# Substitutions in a nanobody against a deazaflavin-dependent oxidoreductase

The starting design was a 112-residue nanobody (VHH) against a nitroreductase family deazaflavin-dependent oxidoreductase from a Chloroflexota bacterium.

Starting design: EVQLVESGGGLVQAGGSLRLSCVASGIDVRGRALAWYRQPPGNERDWVATIDGSRTNYADSVKGRFTVSRDNAKNTLYLQMNSLEPEDTATYYCWDFDFDIWGQGTLVTVSS

Target: MPIPDVVPFYGSVKDQLIAEIREFGHAVTGIYVGRQALVLTTTGARSGEPRVSPLAYSMDDGRYVVTASRGGSPRHPSWYLNLVANPIVTIEVDGQAIRARAIVAAGRERERLWNQHIALHPGIGAYRDMTSREIPVVVLEPIR

The two are predicted to dock like this:
Amino acid sequence: MPIPDVVPFYGSVKDQLIAEIREFGHAVTGIYVGRQALVLTTTGARSGEPRVSPLAYSMDDGRYVVTASRGGSPRHPSWYLNLVANPIVTIEVDGQAIRARAIVAAGRERERLWNQHIALHPGIGAYRDMTSREIPVVVLEPIR
Amino acid sequence: EVQLVESGGGLVQAGGSLRLSCVASGIDVRGRALAWYRQPPGNERDWVATIDGSRTNYADSVKGRFTVSRDNAKNTLYLQMNSLEPEDTATYYCWDFDFDIWGQGTLVTVSS
């Protein structure tokens, strides 16, 4: 994907990243350059309004894997709480919008997926040591 | 509370060097996704450099001249700026992706 001559600025860094993923299928500026990233849309648990989050992902058997690391925060991110309440989500990746079912991984499967994910995104591995909460590993399984 | 405090800016002649520091509190910089941005006078904020784990990325305009790094013991992010040009004149900010917080900025002025 060629980088455009001028990259528009959208007022916030996260909005810029979302716009780049939507426009180009990947980040062209900022923190996710050269990394697998998707746009996750969840339904707000109380409001019912869409909540949009850019996330690093890894792949497992046609499924998209994300982690609720929130930089090692003791609190879960809102998108995680939303998908626990309503597991039907949309992901935007590679120029496509895909409906998916969110499944929180557990046990040995969680550990396997975590290890695969941090091999691709080593910075996320460091966040585990910064919090006592177990960082959720969420599988986003496309719905056909 | 999470804070980021930049320092090290100043007046420098073209061709010179500066090292900027961003001291973090309330978070541990180790492995963390952090970035440098800059805002030239009268312009929008531009991305400069990112560090995430051991990976670094740079805007094309600074690649080969700027280096981002961190010192985990001092909980500090650095931006080493070499071969400075007048176009590098800006207020430089460090930024944390996960908490979406900025430092106060440090002014770099590069004279011709």

All structures and effects on binding were computed, not measured. Residues are numbered sequentially along each chain, without an antibody numbering scheme.

The nanobody sat on the target using both its CDR loops and its framework. Binder A33, T50 and F97 gathered around target I31, while framework Y37 and W102 joined CDR3 W95 against target V13. Binder R32 and D98 lay against target G71 and Y127, and binder D52 formed a salt bridge with target R35. This design served as the first lead.

## A33->P, F97->H and D98->E

Predicted binding improved after A33->P, F97->H and D98->E, and this mutant became the current lead. In CDR1, proline kept the contact with target I31 and traded a backbone hydrogen bond to Y127 for packing against G123 and Y127. In CDR3, H97 left target K14 and L17 but hydrogen-bonded to Y32, while the longer E98 bonded to the target G71 backbone instead of Y127. The pose also shifted, so this mutant alone could not show which change mattered.

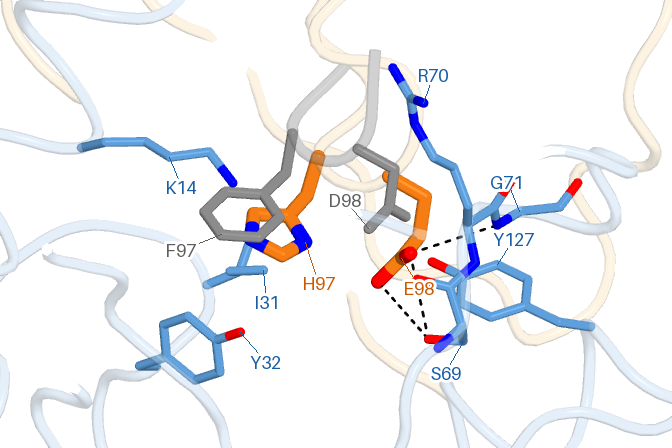
Binder D98->E and F97->H, with old side chains gray and new ones orange, near target K14, I31, Y32, G71 and Y127 in blue. Here and below, any dashes link polar atoms that lie close in one sampled model; some don't hold up in repeat predictions, and the text doesn't count them.

## T50->D

T50->D was a large predicted loss for binding. In CDR2, threonine had hydrogen-bonded to the target G30 backbone and rested against I31. The mutant could not be placed reliably, perhaps because aspartate removed a methyl group and put a charge beside a hydrophobic side chain.

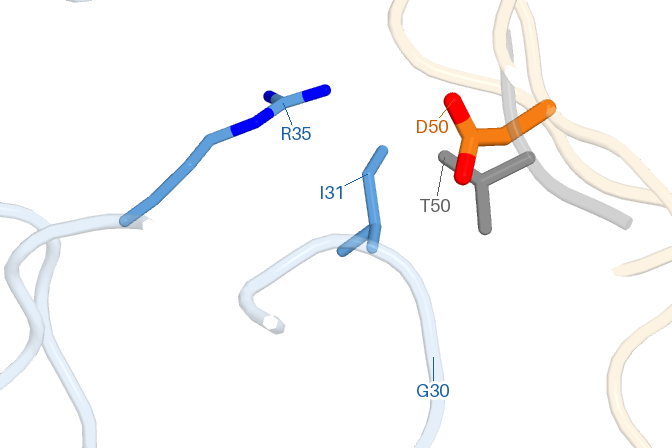
Binder T50->D near target G30, I31 and R35.

## P33->A

The P33->A mutant was expected to bind far less tightly than the current lead. Proline had fitted against target I31, G123 and Y127, and alanine gave no dependable pose. This lone reversion suggested that the lead relied on the proline ring, whether for its packing or for stiffening CDR1.

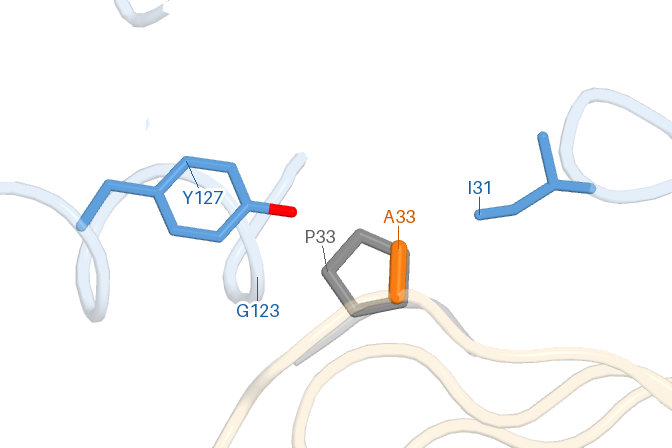
Binder P33->A beside target I31, G123 and Y127.

## W95->Y

Modelled binding improved after W95->Y, and the substitution was carried forward. Both aromatic side chains lay against target V13, so the local contacts did not explain the gain. Elsewhere, binder R55 acquired a hydrogen bond to the target G34 backbone. The smaller ring may have let the interface settle more comfortably.

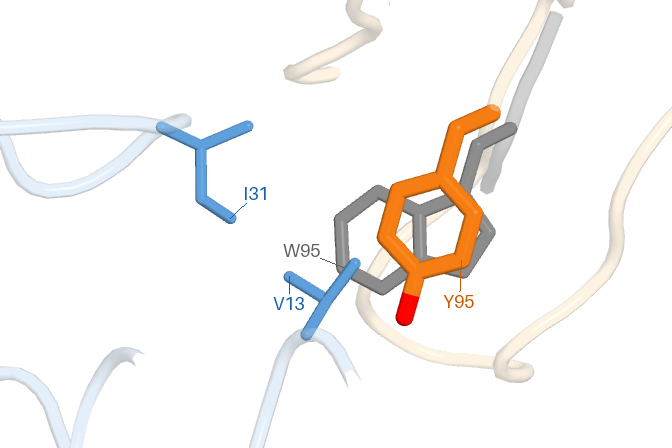
Binder W95->Y with target V13 and I31.

## T50->R, D52->K and E98->M

Together, T50->R, D52->K and E98->M were a large loss for predicted binding. Binder T50 had contacted target G30 and I31, binder D52 had paired with target R35, and binder E98 had met target G71 and Y127. No reliable pose emerged. Lysine facing arginine could have been repulsive, and the bulkier residue at binder position 50 may have crowded its site, but neither effect was isolated.

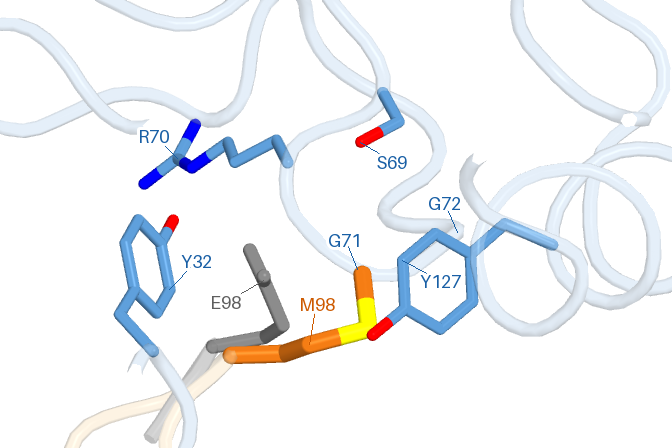
Binder E98->M, overlaid on the earlier design's pose, near target Y32, R70, G71 and Y127.

## P33->A, Y95->W and H97->Y

The mutant carrying P33->A, Y95->W and H97->Y was predicted to bind much more weakly than the current lead. Binder P33 and H97 had shared target I31, with binder Y95 against target V13; the new contacts were uncertain. Alanine and tryptophan had each fared worse at these positions before, so little could be inferred about H97->Y.

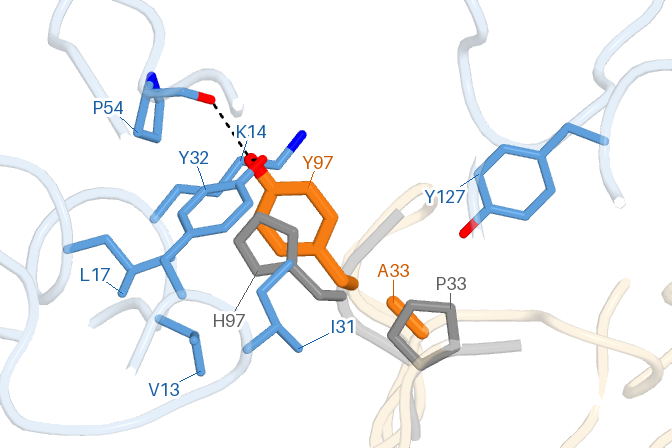
Binder H97->Y and P33->A among target V13, K14, I31, Y32 and Y127.

## G31->S, D52->N and R55->I

Computed binding fell sharply after G31->S, D52->N and R55->I. Binder G31 had only grazed target G123, whereas binder D52 and R55 had engaged target R35 and the G34 backbone. The mutant had no trustworthy pose. Asparagine cannot form a salt bridge and an isoleucine side chain cannot hydrogen-bond, so weaker polar contacts in CDR2 were a plausible cause.

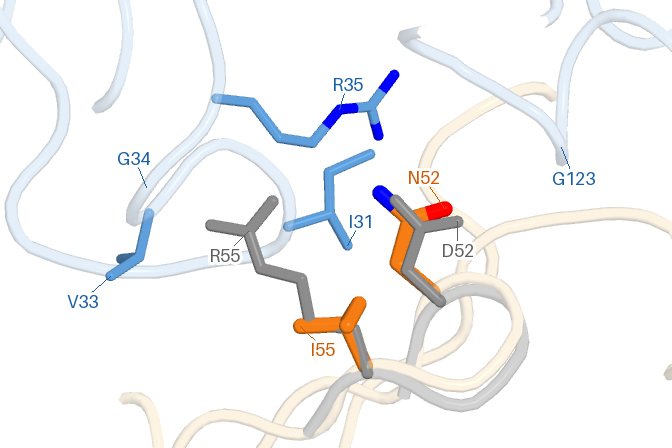
Binder D52->N and R55->I, overlaid on the earlier design's pose, near target V33, G34, R35 and G123.

## S54->D and F99->L

S54->D with F99->L was a predicted gain for binding, and both entered the current lead. Binder position 54 made no lasting target contact as serine or aspartate. In CDR3, leucine lay against target G71 where phenylalanine had met S73, and neighbouring binder E98 gained a hydrogen bond to target Y32. The smaller side chain may have reseated the loop, although the added negative charge could also have contributed.

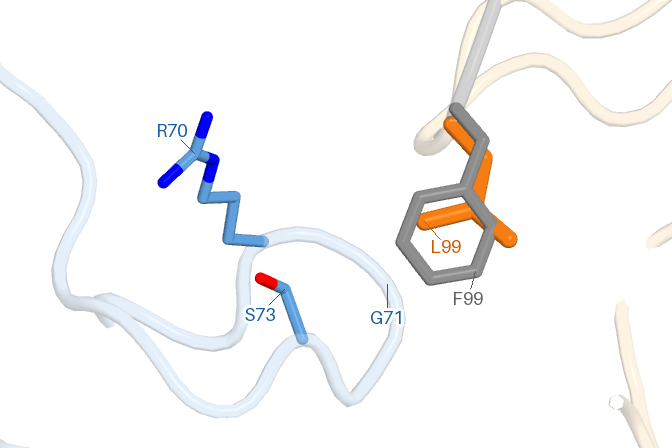
Binder F99->L beside target R70, G71 and S73.

## T50->L, Y95->W and E98->V

With T50->L, Y95->W and E98->V, the nanobody was expected to bind far less tightly than the current lead. Its placement was unresolved. Leucine and valine lack the polar groups of binder T50 and E98, which had hydrogen-bonded to target G30 and Y32 respectively. That loss may have compounded the return of tryptophan beside target V13.

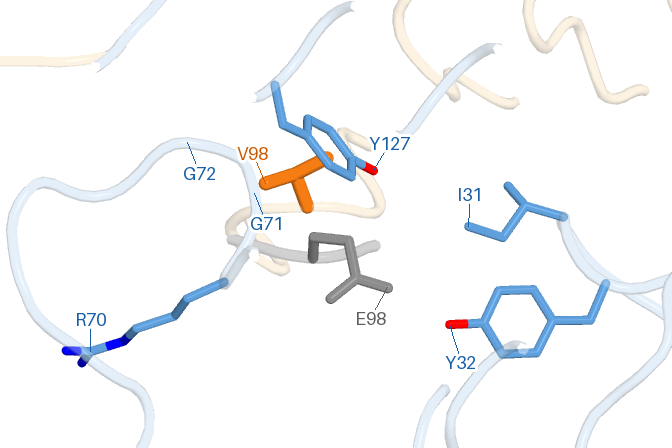
Binder E98->V, overlaid on the earlier design's pose, near target Y32, G71 and Y127.

## H97->F

Predicted binding was reduced after H97->F. Phenylalanine stayed on target I31 but touched V13 instead of K14. Binder E98 gained a hydrogen bond to the target G71 backbone, yet binder P33 and D52 lost their contacts with target G123, and binder I27 left target M130. The larger, less polar ring seemed to disturb the fit beyond its own site.

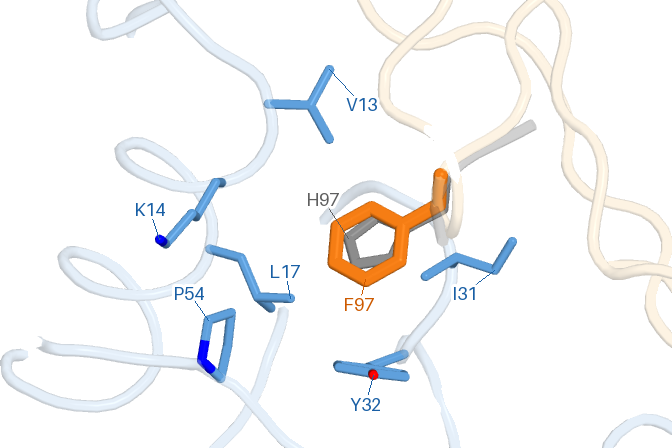
Binder H97->F among target V13, K14, L17, I31 and Y32.

## P33->A and E98->D

P33->A with E98->D was a loss for modelled binding. Alanine retained target I31 but gave up G123 and Y127. The shorter acid hydrogen-bonded to target Y127 instead of Y32, and binder E44 came off target F9. The drop was milder than for P33->A alone, so aspartate may have partly compensated, though the lead had also changed in between.

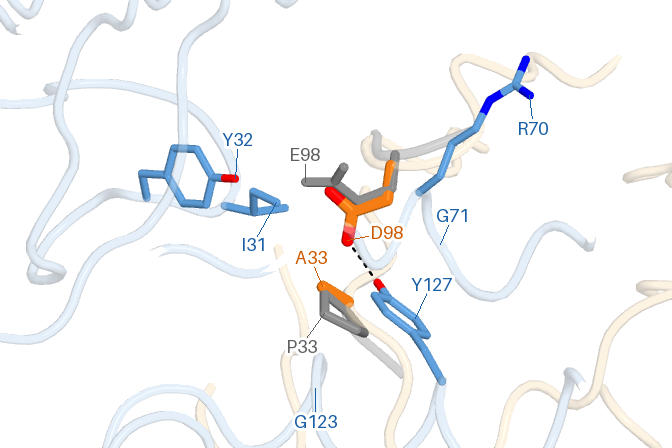
Binder E98->D and P33->A with target I31, Y32, G71, G123 and Y127.

## H97->W

The H97->W mutant was predicted to bind less tightly than the current lead. Tryptophan reached target V13, L17 and Y32 as well as K14 and I31, and binder R55 and E98 found new hydrogen bonds. However, the pose shifted, separating binder I27, P33 and E44 from target M130, G123 and F9 respectively. As with phenylalanine, a bigger ring appeared to cost contacts elsewhere.

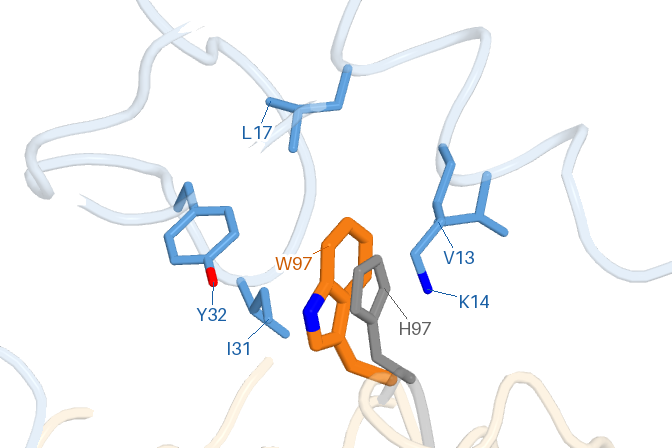
Binder H97->W among target V13, K14, L17, I31 and Y32.

## R30->F and P33->V

Computed binding dropped steeply after R30->F and P33->V. Binder R30 had merely brushed target A126, while binder P33 had nestled against target I31, G123 and Y127. No convincing pose remained. The earlier alanine reversion made loss of proline the likelier cause, but R30->F was not tested separately.

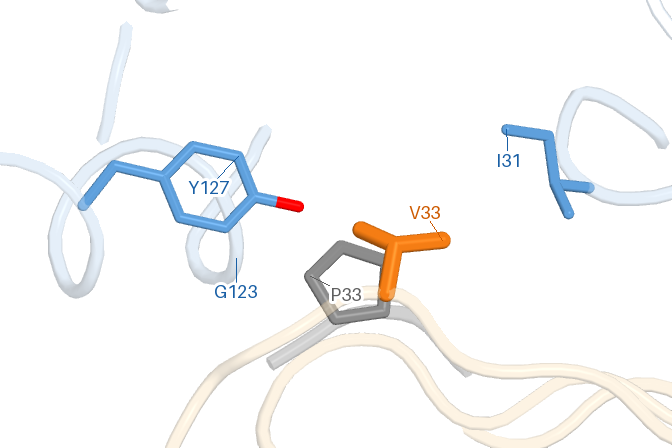
Binder P33->V beside target I31, G123 and Y127.

## R55->Q, Y95->W and H97->F

Combining R55->Q, Y95->W and H97->F was a large predicted loss for binding. Binder R55 had bonded to the target G34 backbone and lain against R35 despite their like charges. Glutamine removed that charge pairing, but its contacts could not be assigned. Because the other substitutions restored less favourable rings near target V13 and I31, its own effect remained unknown.

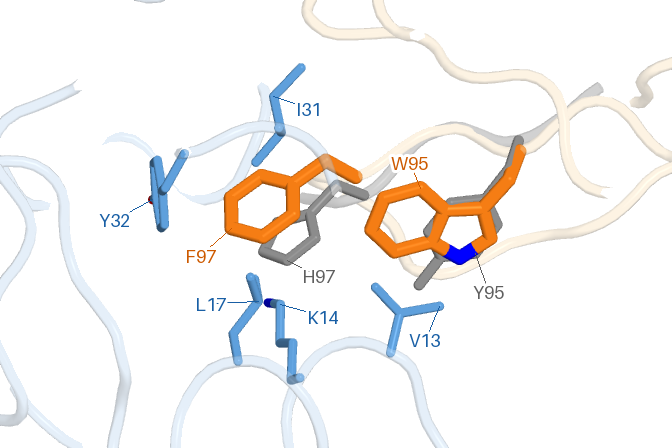
Binder H97->F and Y95->W near target V13, K14, L17 and I31.

## G31->Y, Y95->W and H97->K

The G31->Y, Y95->W and H97->K mutant was expected to bind much less tightly than the current lead, and it had no reliable pose. Binder G31 had skimmed target G123 and A126, where tyrosine may have lacked room. Binder H97 had touched target K14, which could repel a lysine. Tryptophan near target V13 was another possible contributor.

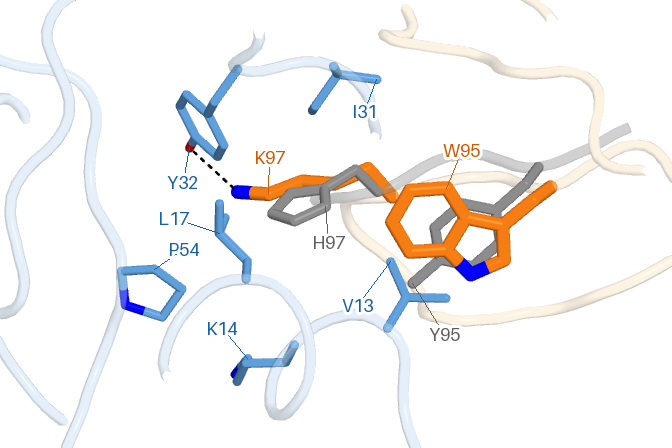
Binder H97->K and Y95->W near target V13, K14, I31 and Y32.

## P33->L and L34->V

Predicted binding was greatly reduced after P33->L and L34->V. Binder L33 touched target I31 and Y32 but lost proline's contacts with G123 and Y127. Binder V34 just reached target I31, where leucine had made no steady contact. Binder A35 and H97 gained packing, but binder T50 lost its hydrogen bond to target G30, and binder R55 left target R35. Remodelling CDR1 may thus have unsettled CDR2.

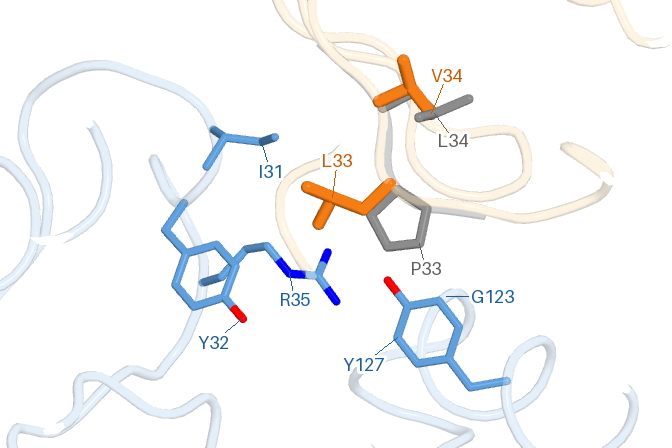
Binder P33->L and L34->V with target I31, Y32, R35, G123 and Y127.

## E98->T

E98->T was a loss for computed binding. Threonine still touched target G71 but lacked glutamate's hydrogen bond to Y32 and contact with Y127, probably for want of reach. CDR1 loosened too: binder R32 lost its hydrogen bond to target G71 and its packing against Y127, and binder I27 parted from target M130.

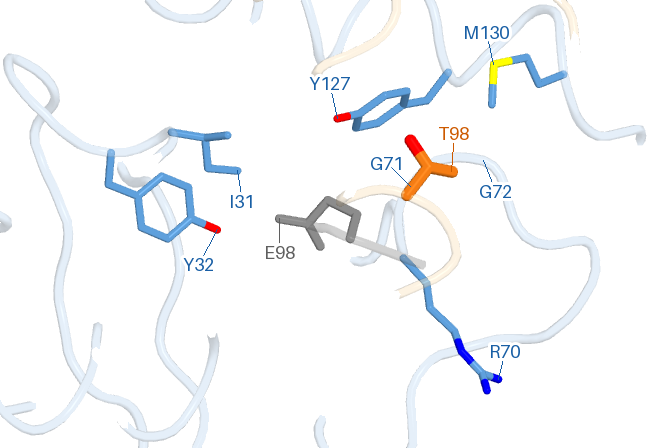
Binder E98->T near target Y32, G71, Y127 and M130.

## The final design

The best design carried A33->P, S54->D, W95->Y, F97->H, D98->E and F99->L. Its predicted binding was far better than that of the starting design, and its interface was modelled with moderate confidence.

Final sequence: EVQLVESGGGLVQAGGSLRLSCVASGIDVRGRPLAWYRQPPGNERDWVATIDGDRTNYADSVKGRFTVSRDNAKNTLYLQMNSLEPEDTATYYCYDHELDIWGQGTLVTVSS

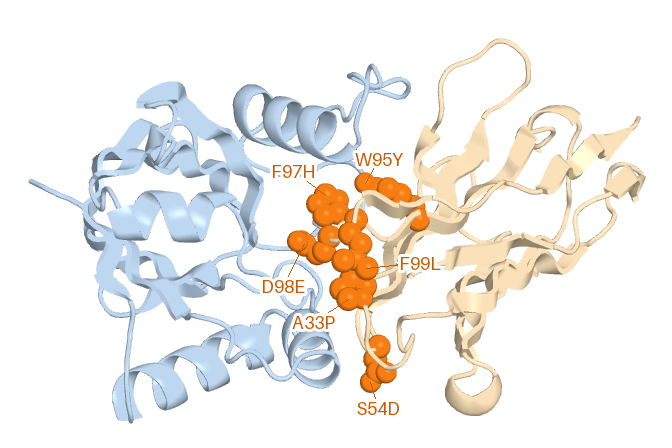
The whole final complex, with the target pale blue, the binder pale orange and side chains that differ from the start as orange spheres.

## What this target wants from a binder

The predictions favoured a compact fit around target I31. Binder position 33 did best as proline, which also reached target G123 and Y127, and position 50 as threonine, which combined packing with a hydrogen bond to the target G30 backbone. Moderately sized rings were preferred in CDR3: histidine at 97 against target K14 and I31, and tyrosine at 95 against target V13.

Around this core, the favoured design had a long acidic side chain at binder 98 reaching target Y32, an aspartate at binder 52 pairing with target R35, and an arginine at binder 55 bonding to the target G34 backbone. Binder positions 52 and 55 were changed only in combinations, and binder D54 and L99 arrived together, so their individual value was less certain. The untested framework aromatics Y37, W47 and W102 covered target V13 and the loop from T29 to V33.

The predictions argued against replacing binder P33, putting a charge at position 50, enlarging the rings at 95 or 97, or shortening the side chain at 98. Extra local packing did not improve predicted binding when it came with lost contacts between CDR1 and target G123, Y127 or M130.